The target is the ribosomal silencing factor RsfS from Prevotellaceae, a protein that keeps the large and small ribosomal subunits apart.

Target sequence: MEETKQLVDIITEGIQEKKGSGIVIADLRGIEGSIANYFVICQGSSPAQVEAIAESVSDFARKKAGEKPVNVAGLGNDQWVAIDYVDVLVHIFQPETRAFYDLENLWEDAPLTKIADID

The site spans a sheet bearing Val70, Asn71, Trp80 and Asp84, a loop containing Ile35, and a helical stretch containing Phe100 and Tyr101. The binder is an antibody Fv.

Starting sequences: VH: EVKLVESGGGLVQPGGSLRLSCATSGFKFGGFHMAWVRQPPGKALEWLAFIENEMEGETTDYSASVKGRFTISRDNSQSILYLQMNTLRAEDSATYYCARSAYLYPFYEYWGQGTLVTVSA VL: QVLMTQTPLSLPVSLGDQASISCRSSQSVVNEYGASNLEWYLQKPGQSPKLLIYKAKYRFSGVPDRFSGSGSGTDFTLKISRVEAEDLGVYYCFQSQQTPYTFGGGTKLEIK

A model of the two together, with the target as the first chain:
Amino acid sequence: MEETKQLVDIITEGIQEKKGSGIVIADLRGIEGSIANYFVICQGSSPAQVEAIAESVSDFARKKAGEKPVNVAGLGNDQWVAIDYVDVLVHIFQPETRAFYDLENLWEDAPLTKIADID
Amino acid sequence: EVKLVESGGGLVQPGGSLRLSCATSGFKFGGFHMAWVRQPPGKALEWLAFIENEMEGETTDYSASVKGRFTISRDNSQSILYLQMNTLRAEDSATYYCARSAYLYPFYEYWGQGTLVTVSA
Amino acid sequence: QVLMTQTPLSLPVSLGDQASISCRSSQSVVNEYGASNLEWYLQKPGQSPKLLIYKAKYRFSGVPDRFSGSGSGTDFTLKISRVEAEDLGVYYCFQSQQTPYTFGGGTKLEIK
Repeated sequence: MEETKQLVDIITEGIQEKKGSGIVIADLRGIEGSIANYFVICQGSSPAQVEAIAESVSDFARKKAGEKPVNVAGLGNDQWVAIDYVDVLVHIFQPETRAFYDLENLWEDAPLTKIADID
Repeated sequence: EVKLVESGGGLVQPGGSLRLSCATSGFKFGGFHMAWVRQPPGKALEWLAFIENEMEGETTDYSASVKGRFTISRDNSQSILYLQMNTLRAEDSATYYCARSAYLYPFYEYWGQGTLVTVSA
Repeated sequence: QVLMTQTPLSLPVSLGDQASISCRSSQSVVNEYGASNLEWYLQKPGQSPKLLIYKAKYRFSGVPDRFSGSGSGTDFTLKISRVEAEDLGVYYCFQSQQTPYTFGGGTKLEIK
């Protein structure tokens, strides 16, 4: 629990390092049928930025949390990249794709925490 | 609420054709990989085919048992998955399940109740 | 094609027993991240399959902690520490590493 919250914080730092925006943390622990305890959702403005954010998240998680993903999906296309840390699933979108799939609103009952974009 | 409802099963003669439908609701259909899995009466589950989500180009693959005879397809605007089954054989008799992937991963989080196909002379 | 072999085919138990089900793949199902793309499903009588375990060892949400998965590479085990009546049914392993994806032949957990 404390380790998972630390991982979420470290992932957030990794997103911010590459200027990822619109960071939303969804707490899924009370949601039946979810595959993870937390989603961390954010966006990059281009395929290159989405890939840079994904690389930064992986680097921060490895270096600061000692965590390796068990799967990564969507690299290369970079419209929607998902990084699976088991308890935490990181979603990195381009803006149009994020708006279309609207993951944070699939679980209306899940508490959402919005992290302000950095300047 | 995620729902998957198969239909189109029934009795058909060998060499015949059927088209199965899986009506979906409660999620953004185009974002998920979809599959068909069948189960002959009293037998094991058999994976048949998948179709990838819209972002991955909706590519398909099939088990050897149905390749060339069955075609998986999707209508993302109507949120419907299809299985066109041609040249049916007695061994194709089974309950057919529609399944939705867990997000972008190739394993299945949600399954329908199934539709029965019986191929009998 | 990856062949999945489950043993035993039938596993009679008394309620409260520990149960152990084996799944062996004909080739490695480890992905490039070191995780095994191996799932376990339960199909209760008259129902569609339900996901229990993914990536060999992680319980799906809502799955009781008496279920545990272990193994890596080609050899996998599902254990039920204390069998309850609701656990009866057919268990399938599934490899999701490479197409065509494949199920094991199933293990029927039933009362002695």

Numbering is sequential along each chain. Binder residues are labelled heavy or light, and unlabelled residues are the target's. All structures and binding outcomes here are computed, not measured. Each candidate is compared with the incumbent, the best design so far.

The first candidate has phenylalanine in place of heavy Gly30, tyrosine in place of light Asn31 and leucine in place of light Phe60, and shows greatly reduced predicted binding. The original residues hydrogen-bond to Tyr101, hydrogen-bond to the Val70 backbone, and lie against Gly33 and Ile35, respectively. The mutant cannot be placed reliably on the target, so the loss cannot be traced to one mutation.

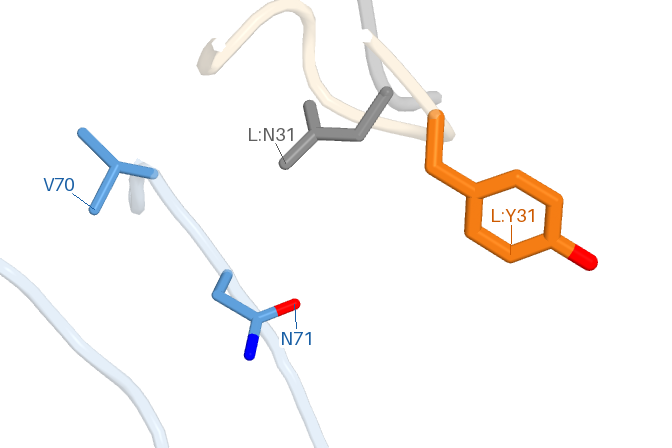
Tyrosine in place of light Asn31 beside Val70 and Asn71, with the old side chain gray, the new one orange and target residues blue. In every panel, a dashed line is a polar contact in that particular model; only those that persist from model to model count as bonds in the text.

Asparagine in place of heavy Gly31, with tryptophan in place of heavy Phe107, is predicted to bind about the same. The asparagine hydrogen-bonds to the Tyr101 backbone, and the tryptophan inherits the contact with Ile35. Heavy Glu54 reaches Phe100 while heavy Met55 loses Asn77 and Gln79, so gains and losses may cancel.

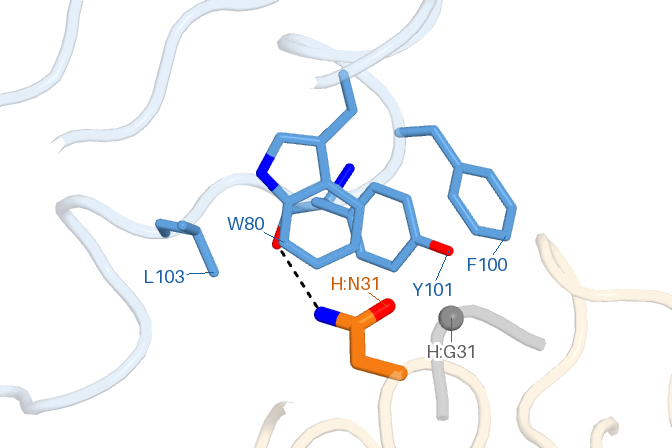
Asparagine in place of heavy Gly31, with Trp80, Phe100, Tyr101 and Leu103.

With valine in place of heavy Met55 and glutamate in place of light Tyr33, computed binding comes out about equal to the incumbent's. Valine keeps the backbone hydrogen bond to Asn77 and the packing against Gln79 and Tyr101. Glutamate still covers Pro69 through Val72 and adds a backbone hydrogen bond to Lys68. Neither contact patch seems to require its original side chain.

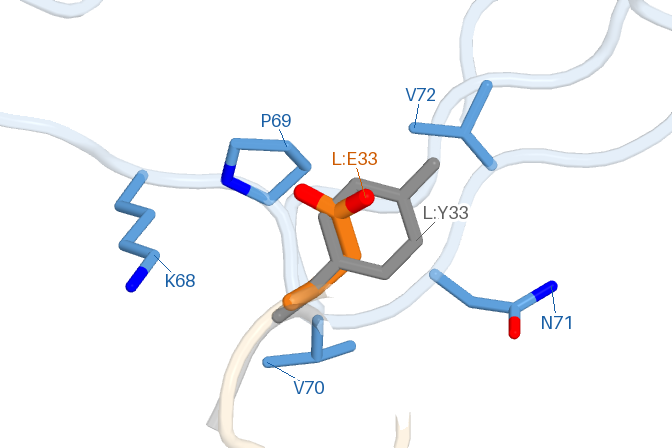
Glutamate in place of light Tyr33, along Lys68 through Val72.

Under phenylalanine in place of heavy Gly30, aspartate in place of heavy Gly31 and glycine in place of heavy Glu109, predicted binding is essentially unaffected. Both glycines' backbone hydrogen bonds to Tyr101 give way to packing, the phenylalanine also reaches Phe100, and heavy Lys28 forms a salt bridge with Asp102. The glutamate only grazed Gly33. Evidently phenylalanine at heavy 30 does not always disrupt the modelled complex.

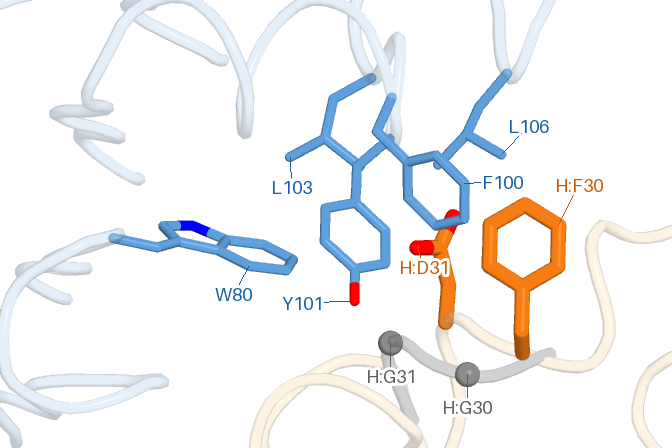
Phenylalanine and aspartate in place of heavy Gly30 and Gly31, with Trp80, Phe100, Tyr101, Leu103 and Leu106.

Aspartate in place of heavy Gly30, with serine in place of heavy Phe32, looks like an upgrade in silico. The aspartate trades glycine's hydrogen bond to Tyr101 for packing against Phe100, which heavy Lys28 now also meets. Heavy Tyr103 leaves Ile35, Phe39 and Trp107 for Ala73 and the Gly74 backbone. Heavy 32 has no lasting target contact either way, so any effect there is probably on loop shape. Both mutations carry forward.

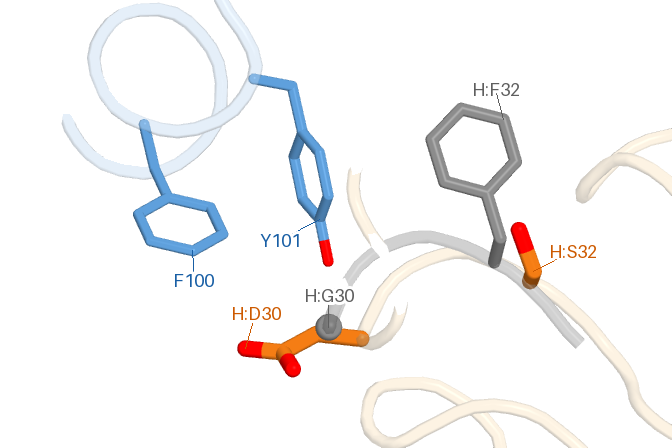
Aspartate in place of heavy Gly30 and serine in place of heavy Phe32, with Phe100 and Tyr101.

Next come leucine in place of heavy Met55, leucine in place of heavy Tyr105 and histidine in place of light Tyr54. Predicted affinity improves. Heavy Leu55 keeps methionine's contacts with Asn77, Gln79, Trp80 and Tyr101. Heavy Leu105 only brushes Ile35, where tyrosine packed, and the histidine gives up faint contacts with Ile35 and Val86. Hydrogen bonds to Tyr101 and Gly74 also disappear, so the contacts do not explain the gain. All three mutations join the incumbent.

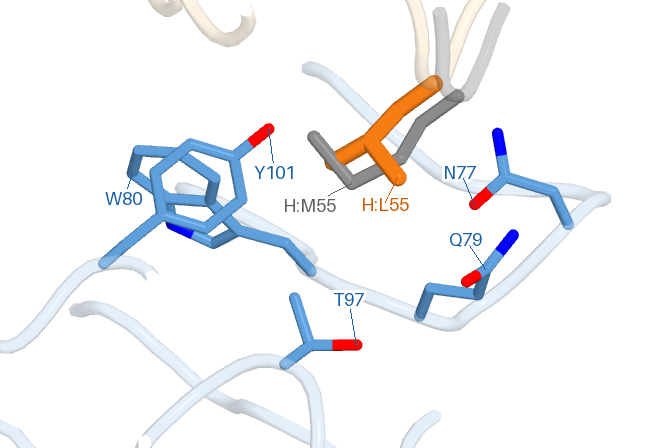
Leucine in place of heavy Met55, with Asn77, Gln79, Trp80, Thr97 and Tyr101.

The candidate with isoleucine in place of heavy Phe29, tyrosine in place of heavy Pro106 and serine in place of light Lys57 shows essentially unchanged predicted binding. None of the new residues holds on to the target, and of the old ones only the proline grazed it, at Asn71. The incumbent stays.

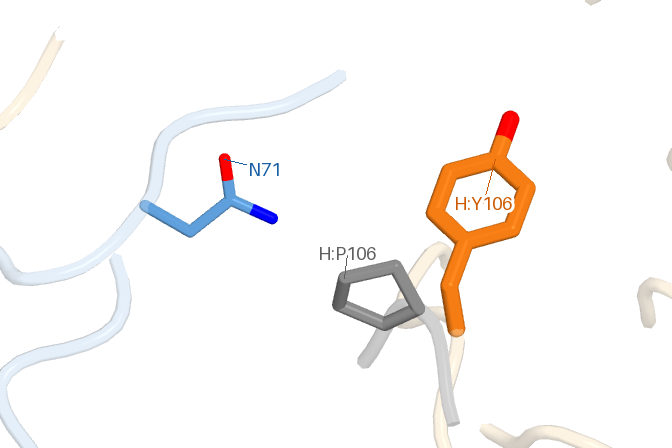
Tyrosine in place of heavy Pro106, with Asn71.

Serine in place of heavy Asp30, leucine in place of heavy Tyr103 and isoleucine in place of heavy Leu105 together are predicted to bind worse. Serine only skims Phe100, where aspartate packed. Leucine still meets Trp80 but lacks tyrosine's ring and hydroxyl, and isoleucine remains marginal near Asp84. Looser packing around Phe100 or Trp80 is a plausible cause.

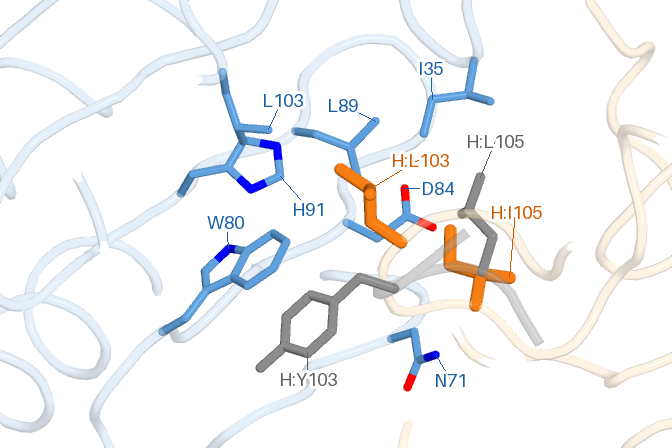
Leucine in place of heavy Tyr103 and isoleucine in place of heavy Leu105, with Ile35, Asn71, Trp80, Asp84, Leu89, His91 and Leu103.

With aspartate in place of heavy Ser101 and tyrosine in place of heavy Pro106, computed binding comes out far weaker than the incumbent's. Neither new residue makes steady target contact, yet heavy Tyr103 loses Trp80 and heavy Leu104 loses Ala73. Since the same tyrosine was tolerated earlier, this combination may displace the hydrophobic tip of CDR-H3.

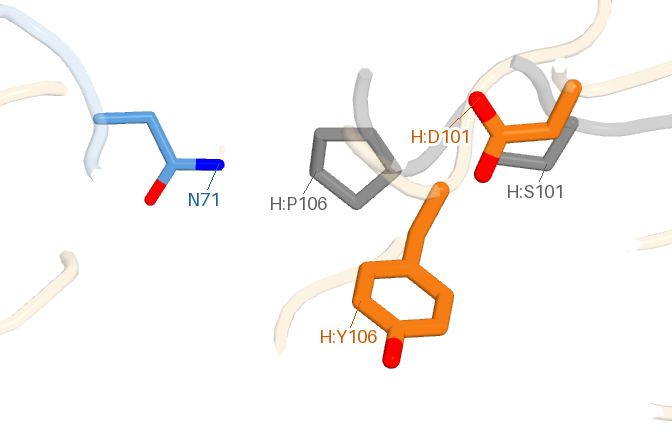
Aspartate in place of heavy Ser101 and tyrosine in place of heavy Pro106, with Asn71.

Under valine in place of heavy Lys28, phenylalanine in place of heavy Tyr103 and leucine in place of light Lys55, predicted binding is worse. Valine packs against Phe100 and Tyr101 but loses lysine's hydrogen bond to the Phe100 backbone. Leucine keeps the Val70 contact. Phenylalanine reaches beyond Trp80 into a largely hydrophobic pocket including Ile35, Phe39 and Trp107. That wider contact apparently fails to offset a loss, perhaps of the lysines' polar groups or the tyrosine's hydroxyl.

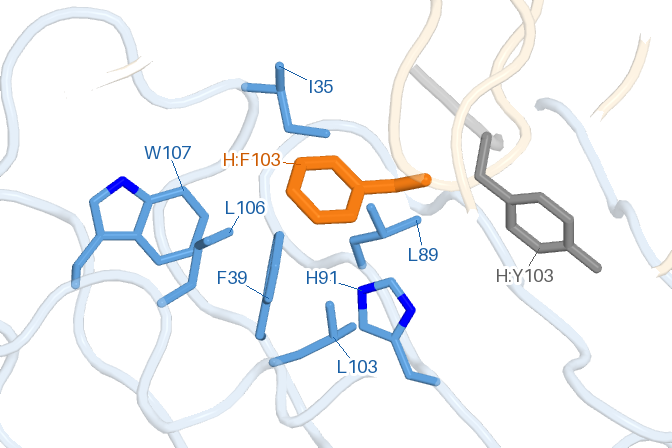
Phenylalanine in place of heavy Tyr103, with Ile35, Phe39, Leu89, His91, Leu103, Leu106 and Trp107.

Aspartate in place of heavy Ser101, tyrosine in place of heavy Phe107 and proline in place of heavy Glu109 look like a wash in silico. Proline rests on Ile35, which glutamate only grazed, and the tyrosine just reaches it. The aspartate stays off the target, while heavy Leu104 gains Trp80. The harm seen earlier with this aspartate therefore seems to depend on its neighbours.

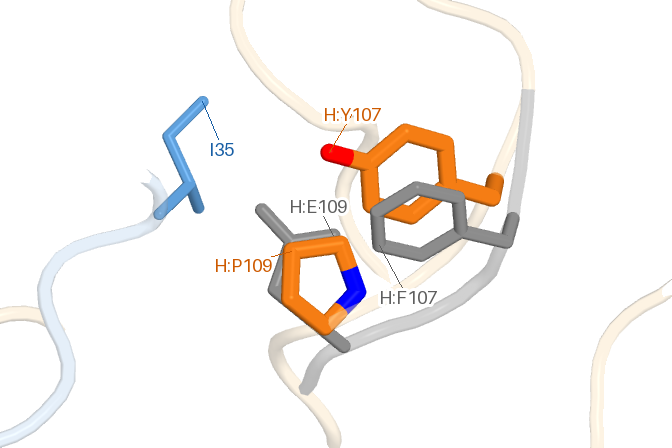
Tyrosine in place of heavy Phe107 and proline in place of heavy Glu109, with Ile35.

Another candidate has alanine in place of heavy Leu55, arginine in place of light Lys55 and phenylalanine in place of light Tyr58. Predicted affinity is maintained. Alanine gives up the Asn77 hydrogen bond and most of leucine's packing, arginine exchanges contact with Val70 for a salt bridge to Asp84, and phenylalanine keeps Val86. The salt bridge may compensate for the smaller side chain, or both may matter little.

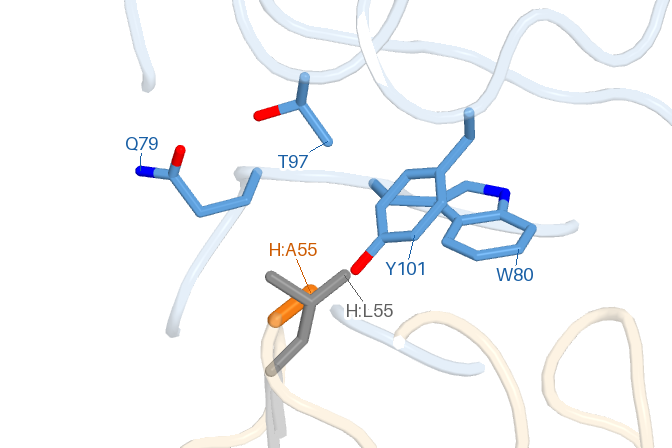
Alanine in place of heavy Leu55, with Gln79, Trp80, Thr97 and Tyr101.

The candidate with isoleucine in place of heavy Phe29, tyrosine in place of heavy Pro106 and proline in place of heavy Glu109 shows improved predicted binding. The first two have no stable target contact, and the proline, like glutamate, only brushes Ile35. However, heavy Ala102 gains Ile35 and heavy Leu104 gains Trp80, suggesting a better-seated CDR-H3. Each mutation has already appeared in a neutral candidate, so the benefit seems to depend on the combination. All three carry forward.

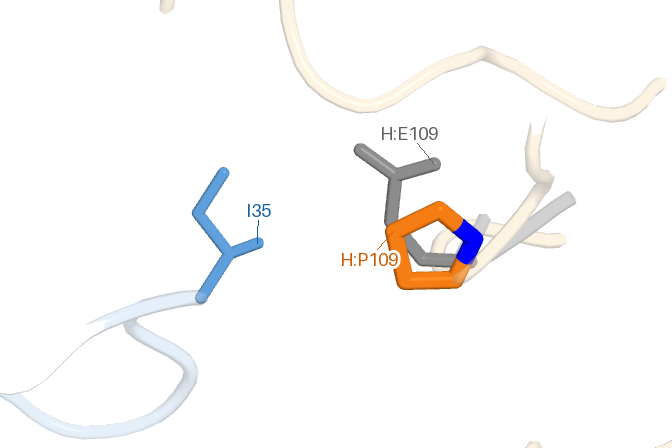
Proline in place of heavy Glu109, with Ile35.

Leucine in place of both heavy Asp30 and heavy Gly31, with serine in place of heavy Leu105, is predicted to bind far worse. Heavy Leu30 keeps Phe100 and Tyr101, and heavy Leu31 presses on Trp80, Tyr101 and Leu103, where glycine made little contact. But heavy Lys28 loses its packing against Phe100 and Tyr101, and serine gives up leucine's packing against Asp84 and Leu89. Crowding in CDR-H1, a gap over the sheet, or both could be responsible.

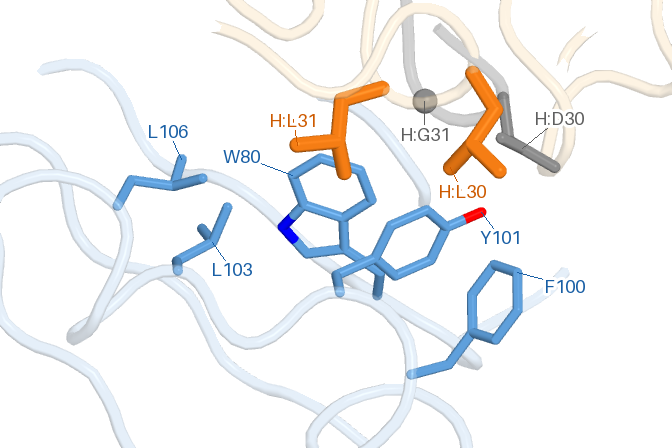
Leucines in place of heavy Asp30 and Gly31, with Trp80, Phe100, Tyr101, Leu103 and Leu106.

The best design overall is the incumbent carrying heavy Ile29, Asp30, Ser32, Leu55, Leu105, Tyr106 and Pro109, plus light His54. It is predicted to bind far better than the start, with a confidently modelled interface.

Final sequences: VH: EVKLVESGGGLVQPGGSLRLSCATSGFKIDGSHMAWVRQPPGKALEWLAFIENELEGETTDYSASVKGRFTISRDNSQSILYLQMNTLRAEDSATYYCARSAYLLYFYPYWGQGTLVTVSA VL: QVLMTQTPLSLPVSLGDQASISCRSSQSVVNEYGASNLEWYLQKPGQSPKLLIHKAKYRFSGVPDRFSGSGSGTDFTLKISRVEAEDLGVYYCFQSQQTPYTFGGGTKLEIK

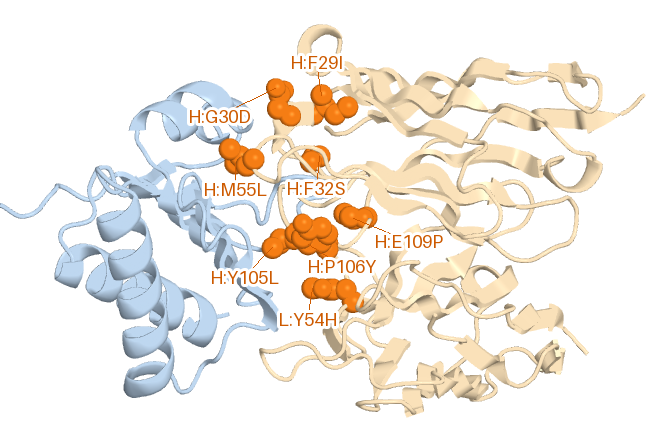
The final complex, with the target pale blue, the binder pale orange and side chains that differ from the start as orange spheres.

The predictions favor a hydrophobic CDR-H3 tip over the sheet. Heavy Tyr103 sits among Ile35, Phe39, Trp80, Leu103 and Trp107, heavy Leu104 covers Ala73, Trp80 and Ala82, and heavy Leu105 meets Asp84 and Leu89. At Phe100 and Tyr101, they favor the aromatic heavy Phe27 alongside heavy Lys28 and Asp30, with glycine retained at heavy 31. The light chain holds Val70 through a hydrogen bond from light Asn31 and packing by light Tyr33, and lays aromatic rings on Val86 and Ile35. Heavy 55 and light 33 appear tolerant of varied side chains.

The combinations to avoid are those that replace heavy Tyr103, put leucines at heavy 30 and 31 while shrinking heavy 105, pair heavy Asp101 with heavy Tyr106, or disturb light Asn31 and light Phe60 together with heavy 30. Because every mutation was tested in company, these cautions apply to the groups. Added contacts alone do not reliably improve predicted binding, and residues that likely shape the loops deserve as much attention as those touching the target.